Side-chain substitutions in a minibinder against a DUF5348 domain-containing protein

The target was a DUF5348 domain-containing protein, with the sequence: MYAELAKNEQGRYALPNGEYFTADDDIEALIKDQWIKTTVHHNNDDYYLVGFADIPMEGLIAKYPNVV

The starting binder was: QNQQIRQTQQQISSLEQLLRVLARQYRDYANAGDTAGAAETHRQILRVLARMNELEARLRRLQRRAREASGGRRPRRRRQQQ

Predicted starting complex, target first:
Amino acid sequence: MYAELAKNEQGRYALPNGEYFTADDDIEALIKDQWIKTTVHHNNDDYYLVGFADIPMEGLIAKYPNVV
Amino acid sequence: QNQQIRQTQQQISSLEQLLRVLARQYRDYANAGDTAGAAETHRQILRVLARMNELEARLRRLQRRAREASGGRRPRRRRQQQ
Repeated sequence: MYAELAKNEQGRYALPNGEYFTADDDIEALIKDQWIKTTVHHNNDDYYLVGFADIPMEGLIAKYPNVV
Repeated sequence: QNQQIRQTQQQISSLEQLLRVLARQYRDYANAGDTAGAAETHRQILRVLARMNELEARLRRLQRRAREASGGRRPRRRRQQQ
């Protein structure tokens, strides 16, 4: 599933199909024109990408890994 | 058929490369303050995402059919009486 990330009412980043990311979920996001595989984590206030906490998740192009 | 799976995977790979180009183009317009260019590029990105999701759904159907053919004992396209 490919989508632009948008925060929902509960503060989670969701895909258009209603699926959403939680802490420890794998994600691949397009950061600075490269596909970067990382993990979603949560601090006290918000979700962030491990290694890229300074980059907002809102508006990033991402894909959910096909682990199933 | 495995050829259809590979063709679909290649199409997805090609669109991932296009997304890289469009994302850089979007950032360039945004950094330059070119709101119209950024908006047009964003629309192009959304169209590519929609197409990639269509291809991913097709890929899942092809992979499911291949699994069923193997697990359902479908001898060469010799599908068991359904």

All structures and outcomes described here were computed, and none was measured experimentally.

The first round combined Ala23Gly, Arg27Met and Leu49Asp. On the binder's first helix, Ala23 rested against target Leu30 and Arg27 grazed target Lys32; on its second, Leu49 lay against target Tyr2 and Ala3. Introducing these swaps brought a large decline in predicted binding, and the start remained the incumbent. The variant could not be placed reliably. A charge at a hydrophobic contact or a helix-loosening glycine could have been responsible, but no swap was tested alone.

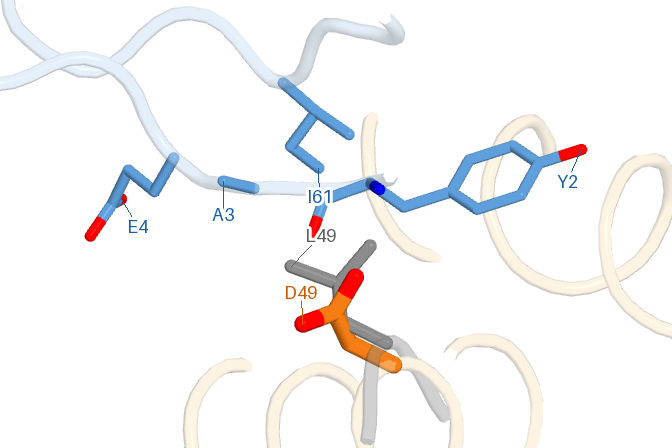
Leu49Asp laid onto the earlier pose near target Tyr2, Ala3, Glu4 and Ile61, with the old side chain gray, the new one orange and target residues blue. Only one of the repeated predictions is pictured each time, with dashes for its possible hydrogen bonds; the description keeps to bonds found in a majority of the models.

Round two tried Arg60His on the second helix, where arginine only brushed target Asn66. After this swap the binder was expected to bind much as before, and the incumbent stood. Histidine made the same marginal contact, suggesting that little depended on it.

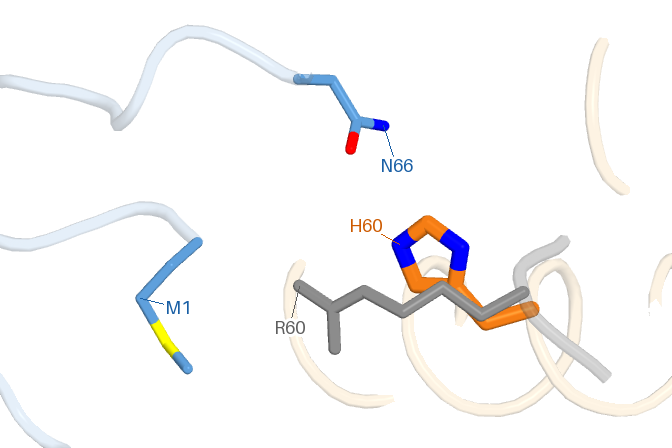
Arg60His beside target Met1 and Asn66.

Round three made Glu16Lys on the first helix. The glutamate had hydrogen-bonded to target Tyr2, leaned on that residue and Trp35, and formed a salt bridge with target Lys63. Predicted affinity rose sharply, and the variant became the incumbent. In a shifted pose, Lys16 formed a salt bridge with target Glu28 and lay against target Trp35, with a backbone hydrogen bond to it. A positive charge paired with Glu28 probably seated the helix better on the target's strands.

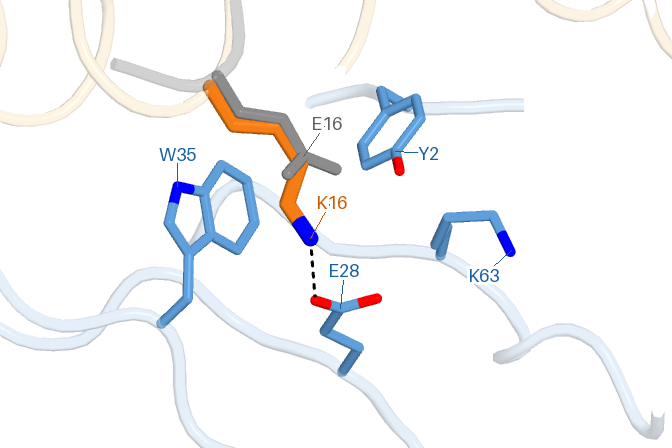
Glu16Lys among target Tyr2, Glu28, Trp35 and Lys63.

Round four tested Arg79Ala in the binder's tail, which had no lasting contact with the target at that position. Introducing alanine gave no real shift in predicted binding, and it was not kept. It too found no steady partner, as expected away from the interface.

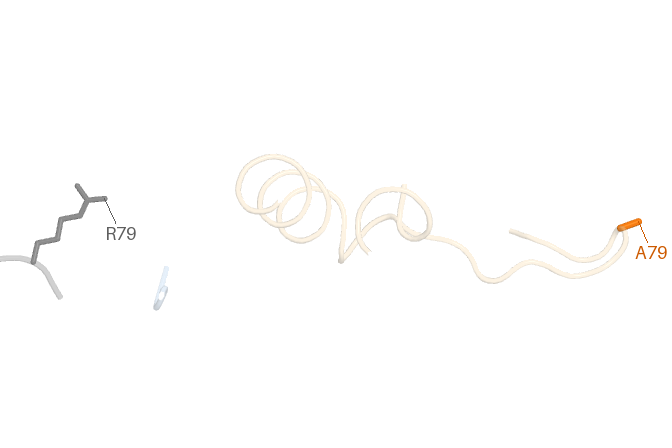
Arg79Ala, with the old binder laid onto the new pose and no target residue near enough to draw.

Round five combined Ala23Val, Arg77Lys and Arg78Pro. Binder Ala23 now scarcely reached target Leu30, and neither tail arginine held a steady contact. After these swaps the binder was predicted to bind more tightly, and all three were carried forward. Val23 packed against Leu30 and binder Arg24 met target Asp33, while the two tail positions stayed free. Better hydrophobic filling by valine was the plausible cause, although it was not isolated.

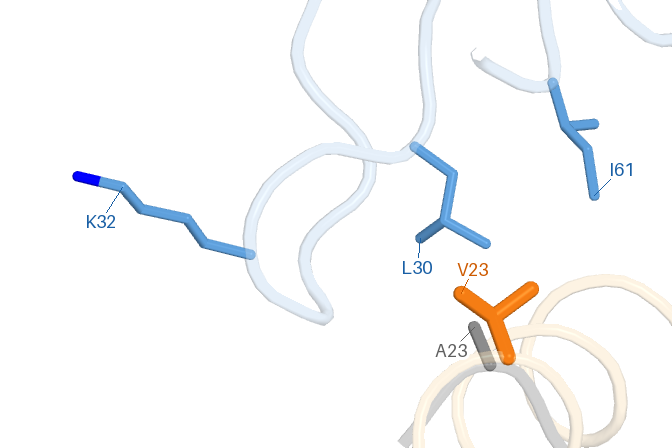
Ala23Val near target Leu30, Lys32 and Ile61.

Round six made Ile12Val on the first helix, where isoleucine skimmed target Tyr2. Predicted affinity was essentially flat, and isoleucine stayed. Valine touched Tyr2 just as lightly, so the missing carbon apparently mattered little.

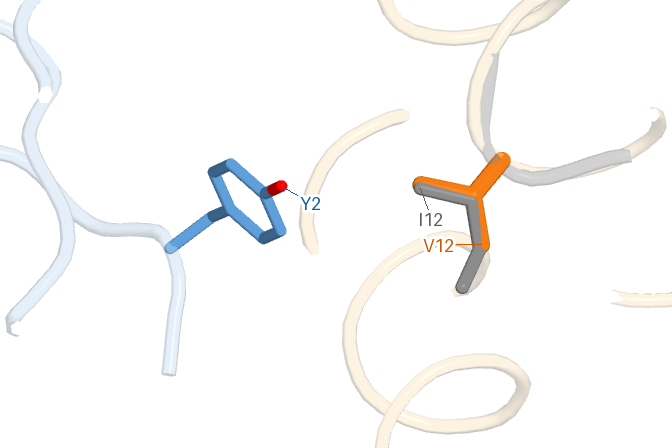
Ile12Val beside target Tyr2.

Round seven tried Asn53Met on the second helix. The asparagine sat against target Met1 and Tyr2 and hydrogen-bonded to the Tyr2 backbone. Introducing methionine produced a steep decline in predicted binding, and the swap was dropped. No dependable pose emerged, perhaps because methionine lacks the amide that engaged the backbone of this target strand.

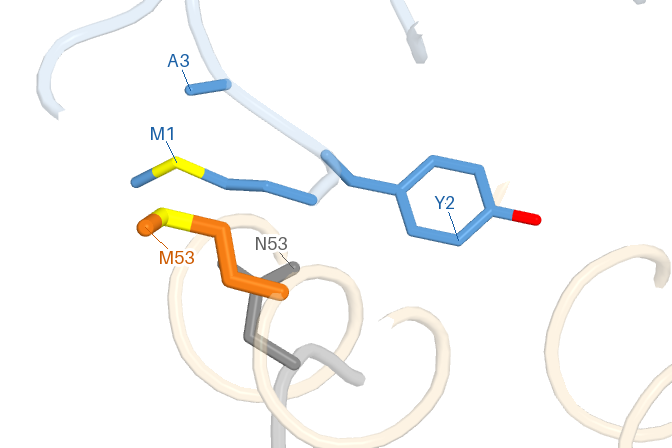
Asn53Met laid onto the earlier pose near target Met1, Tyr2 and Ala3.

Round eight replaced the same backbone-bonding residue through Asn53Phe. After this swap the binder was expected to bind far more loosely, and the incumbent held. The pose was again uncertain. A ring might in principle stack on target Tyr2, but phenylalanine could not supply the hydrogen bond and may have crowded the site.

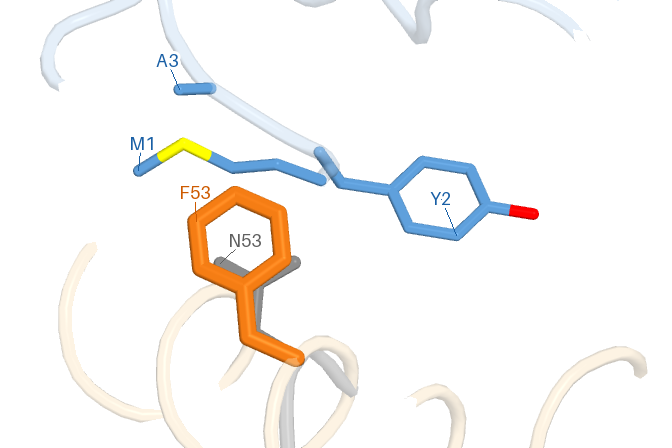
Asn53Phe laid onto the earlier pose near target Met1, Tyr2 and Ala3.

Round nine made Met52Ala on the second helix, where methionine pressed against target Tyr2. Predicted affinity went down, and methionine was retained. Alanine still touched Tyr2, but binder Leu19 lost target Ile61 while other contacts formed. A lone methyl group probably covered the tyrosine less fully.

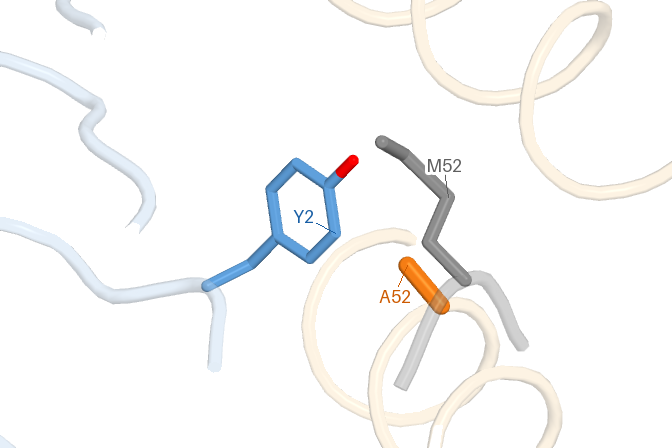
Met52Ala beside target Tyr2.

Round ten tested Lys16Glu, removing the lysine that paired with target Glu28 and now lay against target Tyr2 as well as Trp35. Restoring glutamate brought a large decline in predicted binding, so lysine stayed. The pose shifted, Glu16 returned to target Tyr2 and Lys63, and binder Glu56 lost its own salt bridge to Lys63. This mirrored round three and suggested that Glu28 was the more useful partner.

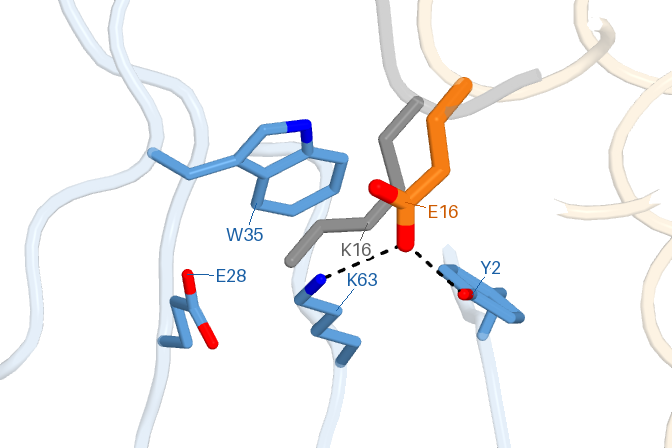
Lys16Glu among target Tyr2, Glu28, Trp35 and Lys63.

Round eleven tried Val23Leu at the contact with target Leu30. After this swap the binder was predicted to bind more loosely, and valine was kept. Leucine still met Leu30, but binder Lys16 lost touch with target Tyr2. The longer side chain may have nudged the helix out of its best fit.

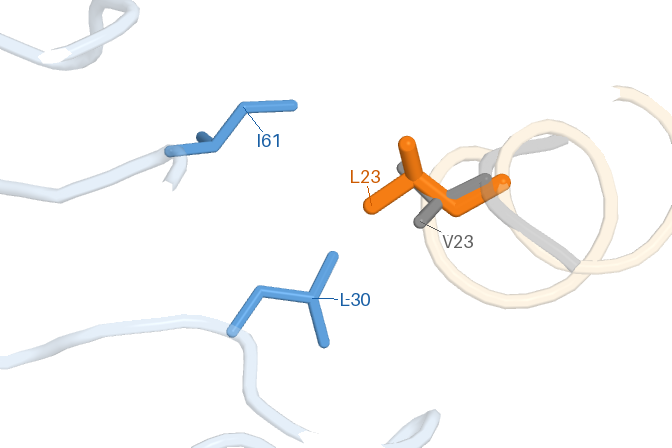
Val23Leu near target Leu30 and Ile61.

Round twelve made Glu56Asp on the second helix. The glutamate had hydrogen-bonded to the backbone of target Met1, rested on target Tyr2 and formed a salt bridge with target Lys63. Predicted affinity went up, giving a new incumbent. Asp56 kept only the Tyr2 contact; elsewhere, binder Arg60 settled against target Asn66 and binder Lys16 left Tyr2. These changes, mostly losses, did not explain the gain.

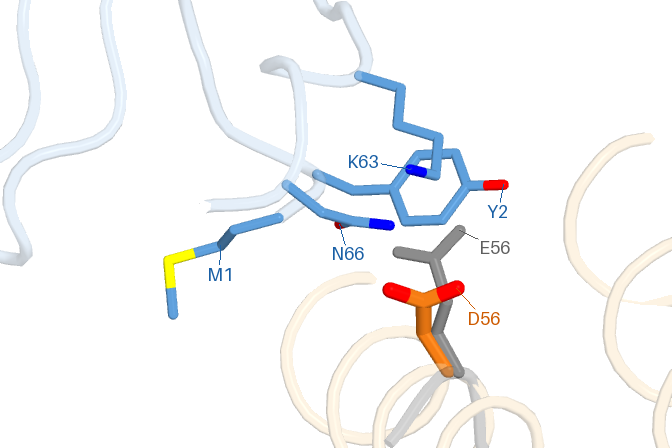
Glu56Asp among target Met1, Tyr2, Lys63 and Asn66.

Round thirteen tested Asn53Tyr, where asparagine still touched target Met1 and bonded to the Tyr2 backbone. Introducing tyrosine caused a large drop in predicted binding, and it was discarded. The complex had no reliable arrangement. A hydroxyl at the end of a bulky ring apparently could not stand in for the compact amide.

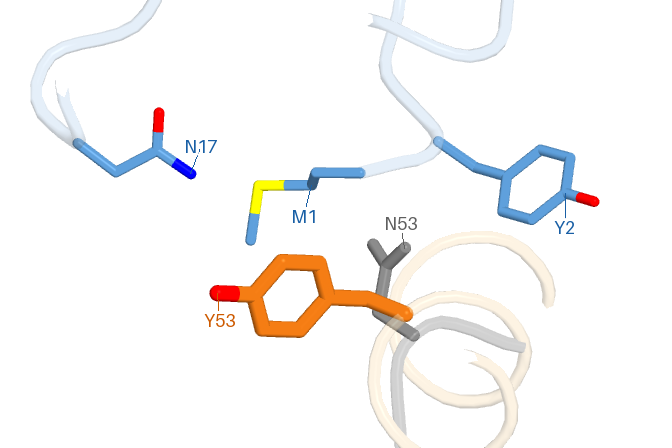
Asn53Tyr laid onto the earlier pose near target Met1, Tyr2 and Asn17.

Round fourteen combined Lys16Glu, Leu46His and Arg60Ala. Binder Lys16 engaged target Glu28 and Trp35, Leu46 on the second helix grazed target Glu4, and Arg60 lay against target Asn66. After these swaps the modelled binding was much weaker, and none was kept. Glu16 turned to target Tyr2 and Lys63, His46 hydrogen-bonded to Glu4, and Ala60 had no stable partner. Given round ten, the charge reversal probably contributed, while the effects of the other swaps remained unresolved.

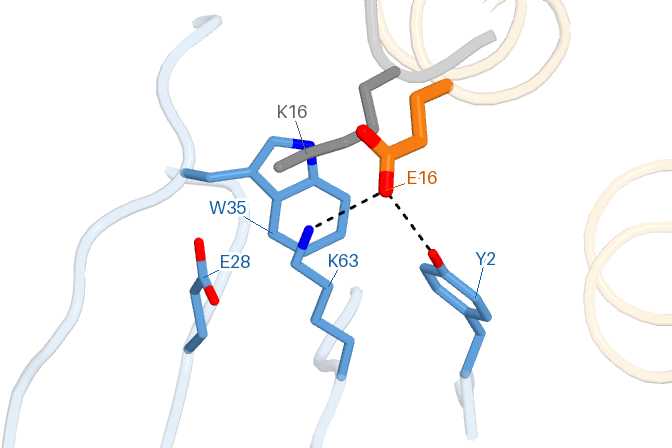
Lys16Glu in the combined variant, with target Tyr2, Glu28, Trp35 and Lys63.

Round fifteen tried Leu19Trp on the first helix, where leucine nestled against target Trp35 and Ile61. Predicted affinity fell sharply, and leucine stayed. No trustworthy pose was obtained, plausibly because the indole ring was too large for the space.

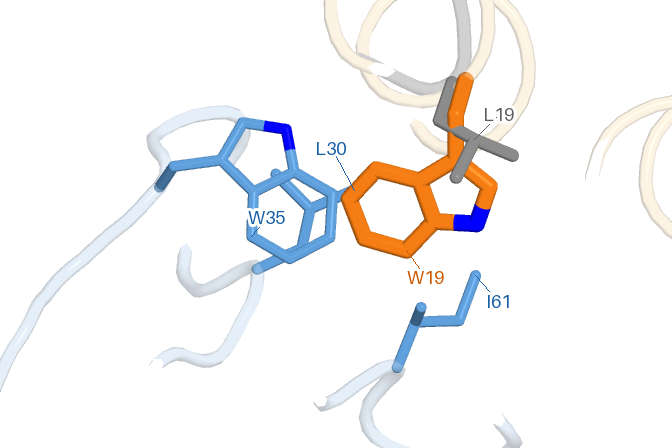
Leu19Trp laid onto the earlier pose near target Leu30, Trp35 and Ile61.

Round sixteen made Arg27Tyr, replacing an arginine that by then formed a salt bridge with target Asp33. Introducing tyrosine gave no appreciable shift in predicted binding, and the incumbent stood. Tyr27 had no persistent contact, while binder Arg20 came to rest on Asp33. The salt bridge was probably dispensable, or its loss was offset.

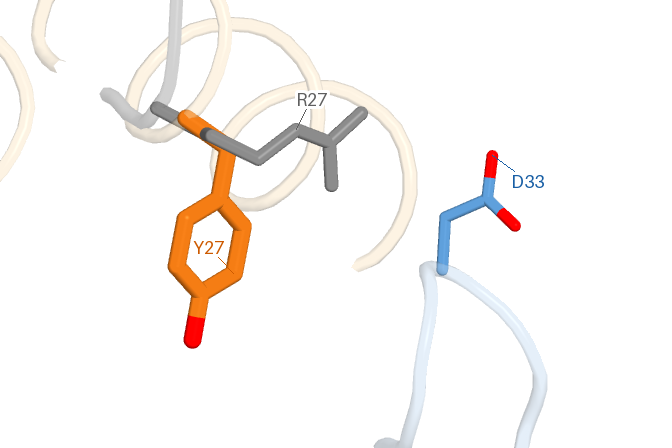
Arg27Tyr beside target Asp33.

Round seventeen repeated Met52Ala, now alongside Asp56, with the methionine still against target Tyr2. After the swap the binder was expected to bind more loosely, and methionine was again kept. Alanine retained the Tyr2 contact and packing increased elsewhere, but binder Arg20 lost its hydrogen bond to target Gln34. The repeated decline supported the inference that Tyr2 was better covered by the longer side chain.

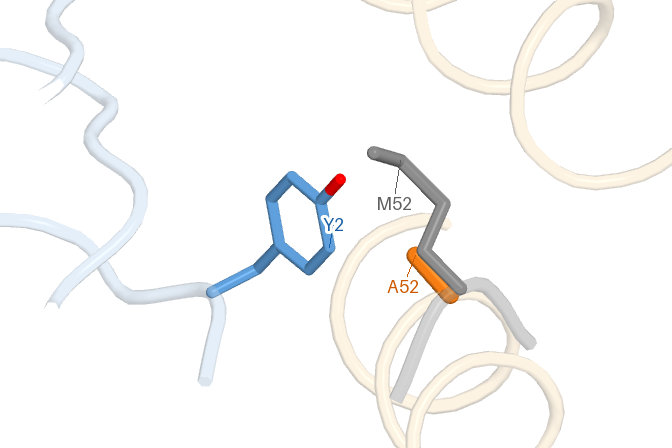
Met52Ala in the Asp56 design, beside target Tyr2.

The best design overall was the incumbent from round twelve, carrying Glu16Lys, Ala23Val, Glu56Asp, Arg77Lys and Arg78Pro. It was predicted to bind far better than the start, with a confidently modelled interface.

Its sequence was: QNQQIRQTQQQISSLKQLLRVLVRQYRDYANAGDTAGAAETHRQILRVLARMNELDARLRRLQRRAREASGGRRPRKPRQQQ

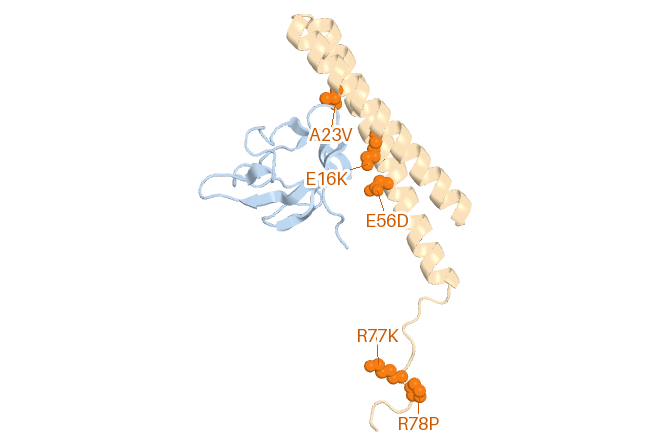
The final complex, with the target pale blue, the binder pale orange and side chains that differ from the start as orange spheres.

Taken together, the predictions favored a binder whose first helix met the target around Glu28, Leu30, Trp35 and Ile61. Lysine at binder position 16, paired with target Glu28, was strongly preferred to glutamate. The neighbouring hydrophobic contacts appeared sensitive to size, with leucine preferred to tryptophan at position 19 and valine to leucine at position 23. Binder Arg20 added hydrogen bonds to target Asp33 and Gln34, although it was never varied.

On the second helix, the predictions favored side chains fitted around target Tyr2: asparagine at position 53 to bond with its backbone, methionine at 52 to cover it and, for unclear reasons, aspartate at 56. Leucine at 49 also packed there, but was changed only in combination. Single swaps at binder positions 12, 27, 60 and 79 made little difference. The changes to avoid, on these predictions, were glutamate at 16, extra bulk at 19 or 23, truncation at 52, and a large side chain in place of the amide at 53.